Engineer: The target is bacterial methylglyoxal synthase.

Target sequence: MKKQKKKTLALIAHDGKKALMVSFVRDHLETFKNFTLVGTGNTGRLIQAAGLKVTRRLSGPLGGDAQIAAEVATGKCQGVIFFRDPLGMHPHDPDISMLMRICDVHNVPLATNPATAELLITGLSHD

Starting minibinder: GETPIERFQRYARNAVNNYPKEPTPEDSEEEHAAREARAEELLREFREMFREYEAQREREARQ

The two are predicted to dock like this:
Amino acid sequence: MKKQKKKTLALIAHDGKKALMVSFVRDHLETFKNFTLVGTGNTGRLIQAAGLKVTRRLSGPLGGDAQIAAEVATGKCQGVIFFRDPLGMHPHDPDISMLMRICDVHNVPLATNPATAELLITGLSHD
Amino acid sequence: GETPIERFQRYARNAVNNYPKEPTPEDSEEEHAAREARAEELLREFREMFREYEAQREREARQ
Repeated sequence: MKKQKKKTLALIAHDGKKALMVSFVRDHLETFKNFTLVGTGNTGRLIQAAGLKVTRRLSGPLGGDAQIAAEVATGKCQGVIFFRDPLGMHPHDPDISMLMRICDVHNVPLATNPATAELLITGLSHD
Repeated sequence: GETPIERFQRYARNAVNNYPKEPTPEDSEEEHAAREARAEELLREFREMFREYEAQREREARQ
């Protein structure tokens, strides 16, 4: 009797990219069911509405991006999918920069677009 | 001895484990504000520890 350990993915979408995140999740719904999911407040809520179990963290303005960064640093996240408006000038930028650096320090894959995210979830599914 | 990365991870765990839960309808406005203030403090401490960790690594890389 073997229980396979589900890997944890963090899902973050800033304003303007939540629809893209929901669409990506729906296009890969069966793959996402193999993961434990965490998401920032409104992103997590939308993914829950798409039919997946998602643990919600705080919204971005309340520090949800930093909370995800801390979870990466503690080894609780094995991958991060983070869609953002590349032309945005949002006050979350320091937390975004920190998250990206922490993923690099801890060798955790980070995808910022759907093509990379597809490679990420496919790769993590094999282990 | 705790290594620098282990110290940083300890602060990360502290932030994650002590972050206040989302407010409920039973919470007063004062209770909600206190939880938000505590959350902001813990995240500030975590951000500061990350900056200290980065500075330590940069010093070591220059040596």

Analyst: All structures and binding effects here come from computation, not measurement.

Engineer: The binder's V16, on helix 1, rests against target A70 and E71. How would a V16K mutant fare relative to the starting design, our template?

Analyst: Likely worse, so the template stays. No reliable bound arrangement emerges, but a long, charged lysine may suit this helical surface less than compact valine does.

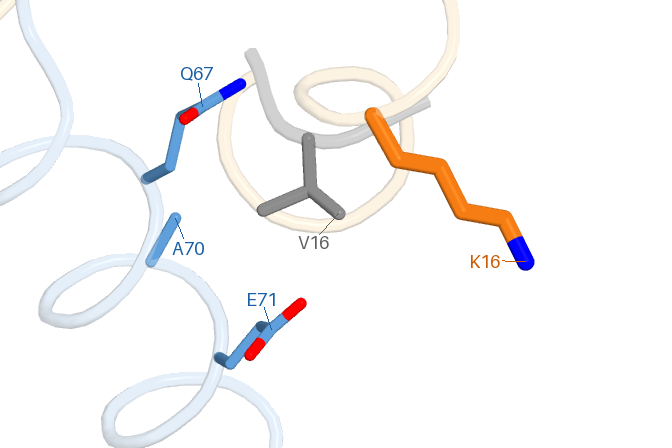
V16K by target Q67, A70 and E71, with the old side chain gray, the new one orange and target residues blue. Throughout, dashed lines are the polar contacts of just the one model drawn; the text goes by what most predictions agree on, which may be fewer bonds.

Engineer: Y19, in the binder's loop, leans on target Q67. Is Y19A a stronger binder?

Analyst: No, it is predicted to bind about as well, and isn't kept. Alanine only grazes Q67, suggesting that the ring adds little in this template.

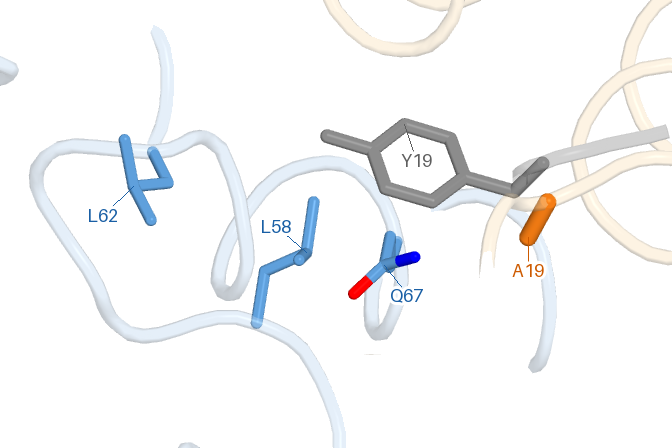
Y19A near target L58, L62 and Q67.

Engineer: The binder's Q9 hydrogen-bonds to target A73's backbone and touches H106, while its F50, on helix 2, covers target M98, R101 and I102. Would Q9N with F50D bind any differently?

Analyst: Yes, more weakly by prediction, with no dependable pose. Aspartate puts a charge against a largely nonpolar patch, and asparagine may fall short of the backbone. Either could be responsible.

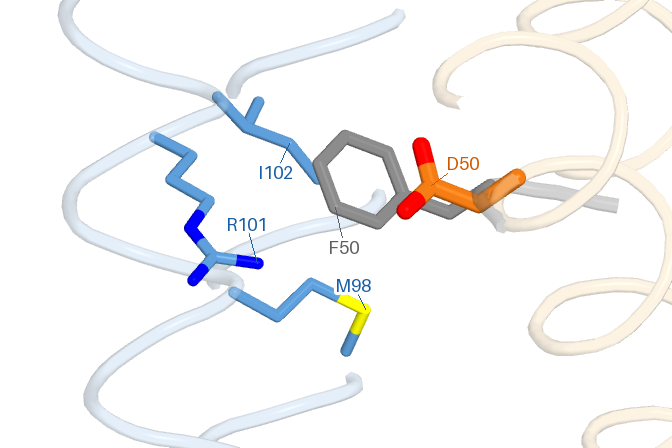
F50D laid onto the template's pose, with target M98, R101 and I102.

Engineer: F8, on binder helix 1, sits against target A73 and I102. F8Y would impair recognition. True?

Analyst: Not true; predicted recognition improves greatly, and this becomes the template. Tyrosine still meets A73, and now presses against target H106 and hydrogen-bonds to it. The hydroxyl probably supplies a polar anchor while the ring preserves packing.

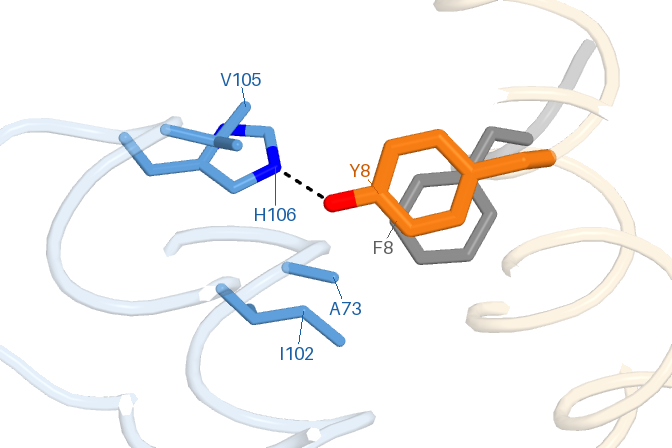
F8Y among target A73, I102, V105 and H106.

Engineer: On that helix, Q9 reaches the target's A73 backbone and A15 just brushes target A70. How would Q9E with A15L fare?

Analyst: Likely far worse than the template, and its placement is uncertain. Glutamate cannot donate a hydrogen bond to a backbone carbonyl as glutamine can, and leucine may crowd A70, but the effects can't be separated.

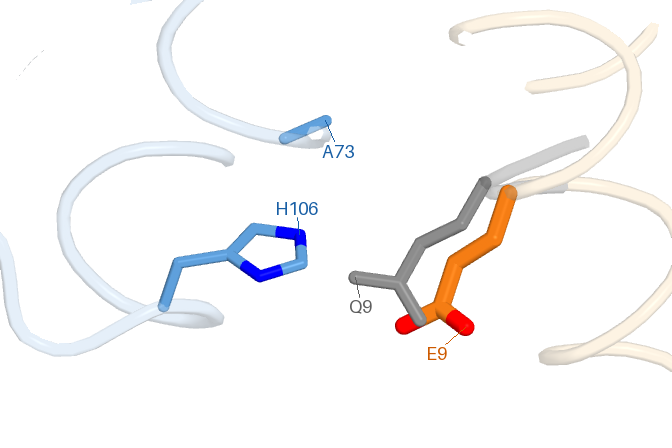
Q9E beside target A73 and H106.

Engineer: F46, on binder helix 2, spans target A69, A70, M98 and I102. Is F46M a stronger binder?

Analyst: No, it is computed to be much weaker. Methionine contacts only target A66 and A70, and binder Y8 loses its hold on target H106. Some packing appears elsewhere, but binder R57 also nears the like-charged target R101. The ring seems to seat the binder across both target helices.

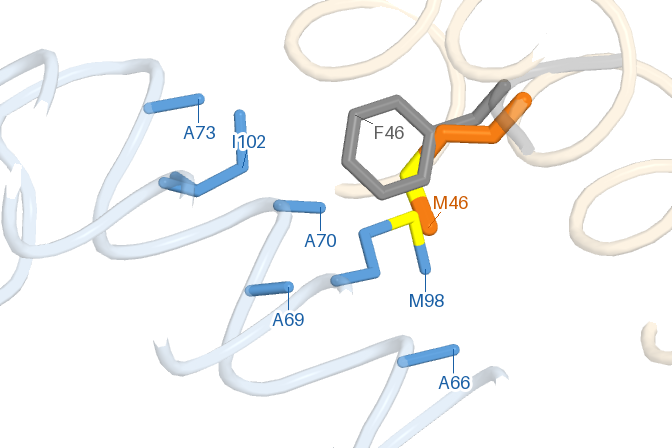
F46M with target A66, A69, A70, A73, M98 and I102.

Engineer: The template's Y19 now lies against target R57, Q67 and E71, hydrogen-bonding to E71 and Q67's backbone. Its F50 still covers the patch around target M98. Would Y19M with F50I change binding?

Analyst: Yes, modelled binding is far weaker. Without a trustworthy pose, the cause stays open: methionine gives up tyrosine's hydrogen bonds, and branched isoleucine may cover less than a flat ring.

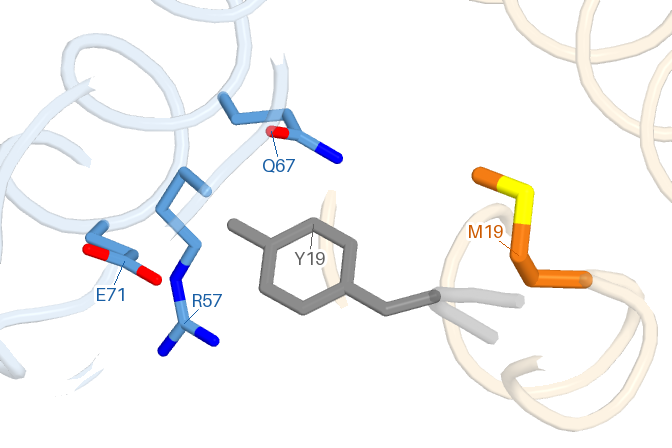
Y19M overlaid on the template's pose, with target R57, Q67 and E71.

Engineer: Binder Y8 bonds to target H106, and binder V16 nestles against target A70 and E71. Is it true that Y8L with V16W would impair recognition?

Analyst: True, and severely, according to the prediction, which finds no convincing complex. Leucine cannot make that hydrogen bond, and tryptophan may be too bulky for valine's place. Both could contribute.

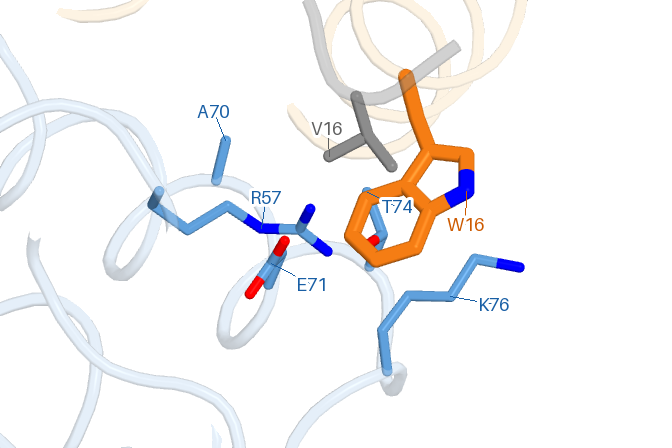
V16W placed on the template's pose, with target R57, A70, E71, T74 and K76.

Engineer: Back to binder Y19, against target R57, Q67 and E71. Were the binder to carry Y19Q, how would it fare?

Analyst: Likely on par with the template, which stays. Glutamine lies along R57 and hydrogen-bonds to it and E71, plausibly making up for the ring's contacts.

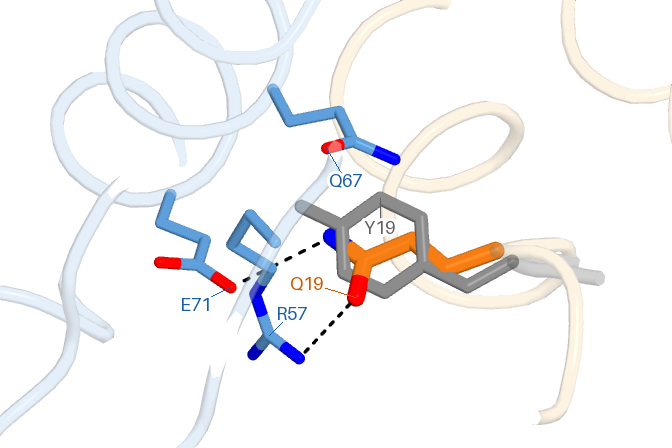
Y19Q facing target R57, Q67 and E71.

Engineer: Take that same tyrosine, plus E40 on binder helix 2, which has no lasting target contact. Is Y19M with E40M stronger?

Analyst: Yes, it is predicted to be stronger and becomes the template. M19 still meets target R57, Q67 and E71, M40 reaches target L62, and binder E36 settles against target L58. Covering those leucines may explain the gain, though neither mutation is tested alone.

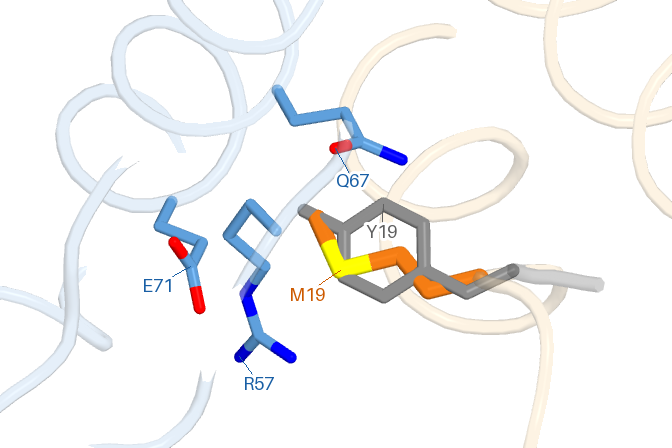
Y19M alongside target R57, Q67 and E71.

Engineer: The binder's Y8 engages target A73 and H106, and its F50 target M98, R101 and I102. Would Y8F with F50M bind differently?

Analyst: Yes, far more weakly in the prediction, with no settled pose. Y8F removes the hydroxyl that helped earlier, making it a likely contributor. F50M's share is unknown.

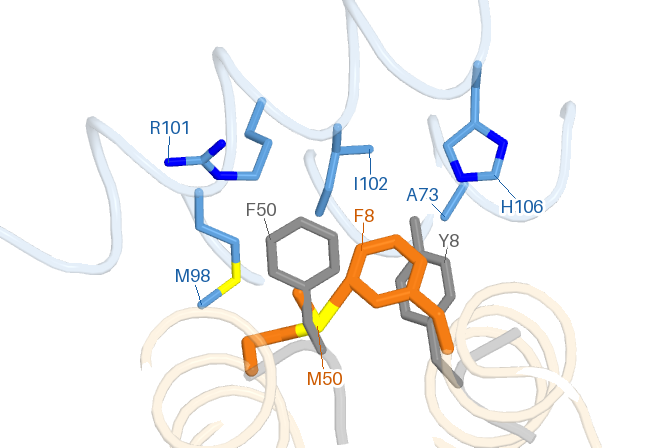
Y8F and F50M with target A73, M98, R101, I102 and H106.

Engineer: Binder F50 occupies that same patch, while S28 in the binder's loop makes no consistent contact. S28T with F50W would impair recognition. True?

Analyst: Not true; computed recognition holds steady, and the template is unchanged. T28 stays unengaged. W50 keeps the old contacts and adds target V105, but binder Y53 loses V105, so the exchange may cancel out.

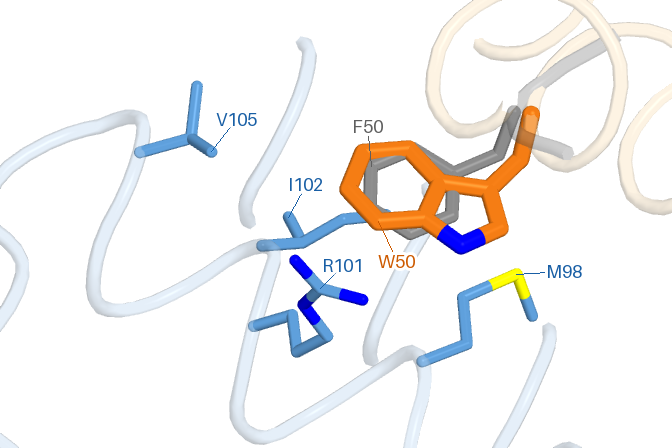
F50W against target M98, R101, I102 and V105.

Engineer: Binder R13 rests on target T74, and binder M40 on target L62. How would R13T with M40F compare?

Analyst: Likely level with the template, so it isn't adopted. T13 hardly reaches T74, F40 has no stable contact, and binder M19 and E36 lose some packing. The contacts don't explain why the outcome holds.

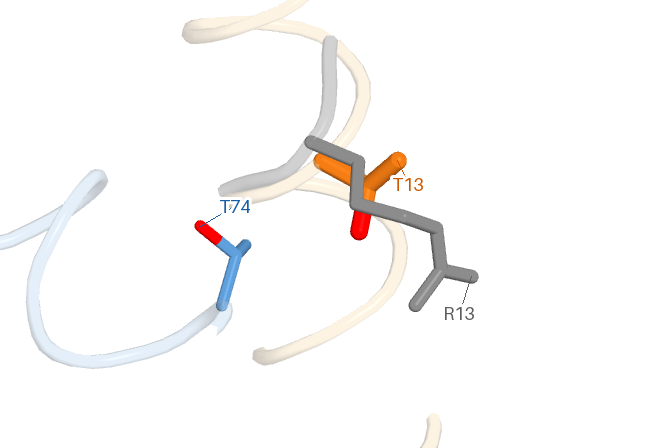
R13T next to target T74.

Engineer: I5, on binder helix 1, skims target V105 and H106, and R35, on binder helix 2, has no regular target partner. Is I5A with R35Y a stronger binder?

Analyst: Yes, stronger as modelled, and it becomes the template. A5 makes no steady contact, while binder Y35, M19 and A39 gather on target L58 and binder E36 meets target L62. Some packing against target H106 and R57 goes. Burying L58 is a plausible benefit, but I5A could matter too.

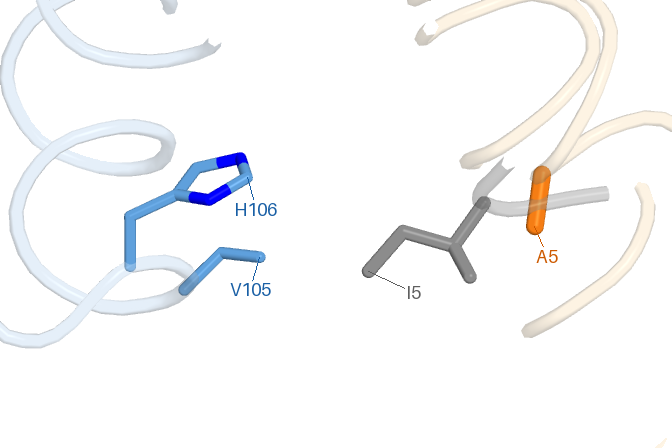
I5A near target V105 and H106.

Engineer: The template's V16 touches target A70, E71, T74 and K76, and its R13 also touches T74. Would R13T with V16N alter binding?

Analyst: Yes, it is expected to be much weaker, although N16 hydrogen-bonds to T74 and A70's backbone and still meets E71. T13 only brushes T74. Since R13T was tolerated in another pair, suspicion falls on asparagine, whose bonds may not repay the cost of shedding water.

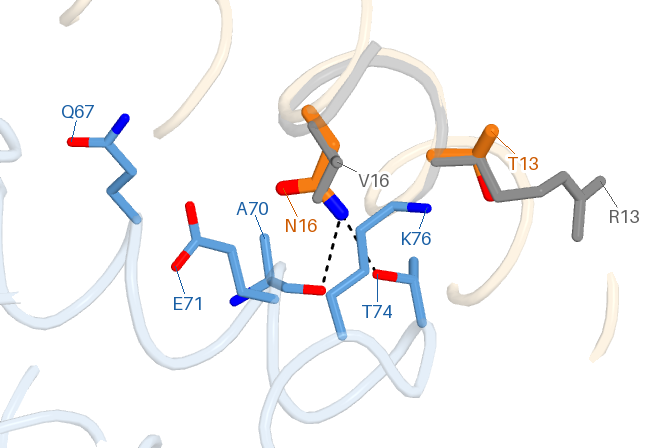
V16N and R13T with target Q67, A70, E71, T74 and K76.

Engineer: Binder Y8 contacts target A73 and I102 and bonds to H106, while binder F50 lies over target M98, R101 and I102. Y8Q with F50M would impair recognition. True?

Analyst: True, predicted recognition falls sharply. Q8 keeps I102 and the H106 bond but loses A73, M50 loses R101, and binder L43 leaves target G63 and A66. New polar contacts elsewhere don't compensate, so one or both rings probably matter for fit.

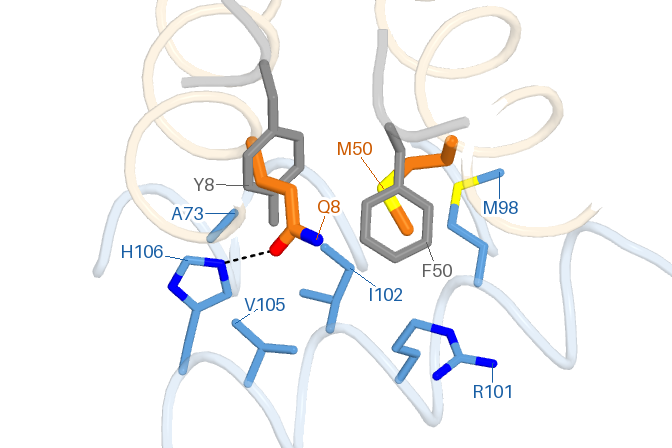
Y8Q and F50M amid target A73, M98, R101, I102, V105 and H106.

Engineer: Binder F46 bridges target A69, A70, M98 and I102. Its neighbor R47 touches target A66 and M98 and forms a salt bridge with D95. How would F46W with R47G fare?

Analyst: Likely far worse than the template. W46 adds A66, but G47 loses the salt bridge and scarcely meets M98. Binder Y8 also loses packing, and binder Q9 its backbone bond. The larger ring may displace helix 1, or glycine may loosen helix 2.

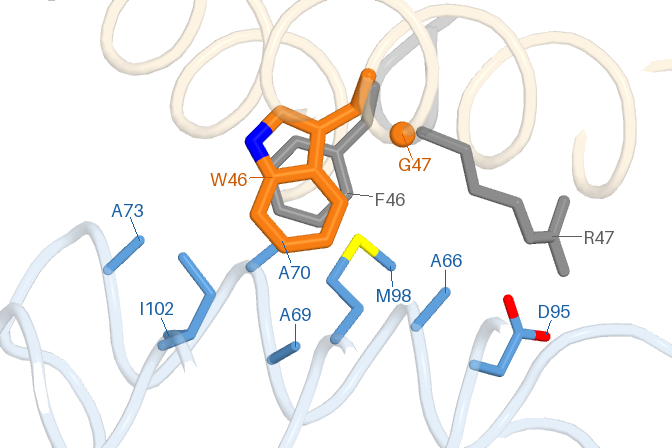
F46W and R47G with target A66, A69, A70, A73, D95, M98 and I102.

Engineer: Which design ranks highest overall?

Analyst: The one carrying I5A, F8Y, Y19M, R35Y and E40M. It is predicted to bind far better than the start, with a confidently modelled interface.

Its sequence: GETPAERYQRYARNAVNNMPKEPTPEDSEEEHAAYEARAMELLREFREMFREYEAQREREARQ

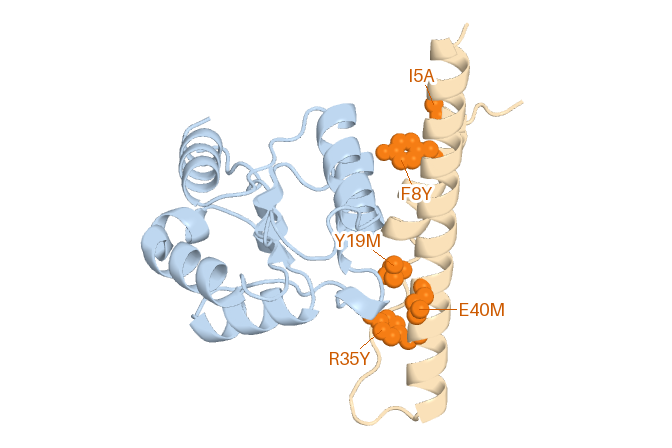
The final complex, with the target pale blue, the binder pale orange and side chains that differ from the start as orange spheres.

Engineer: What does this target want from a binder?

Analyst: The predictions favor aromatic rings across its helices. The clearest cases are binder Y8, bonding to target H106, and binder F46, spanning target A69, A70, M98 and I102. Binder position 50 appears to accept phenylalanine or tryptophan. Around these, the favored design keeps a compact, nonpolar V16, a backbone hydrogen bond from Q9, and salt bridges from R47 and E54 to target D95 and R101.

Nonpolar cover for target L58 and L62, from binder M19, Y35 and M40, also looks useful, though that evidence comes from paired mutations and position 19 is tolerant. The predictions argue against lysine at binder position 16, methionine at 46 and dropping the hydroxyl at 8. Less certainly, since these come in pairs, they disfavor polar or bulky replacements at 16, nonaromatic residues at 8 or 50, changes to Q9, and F46W with R47G.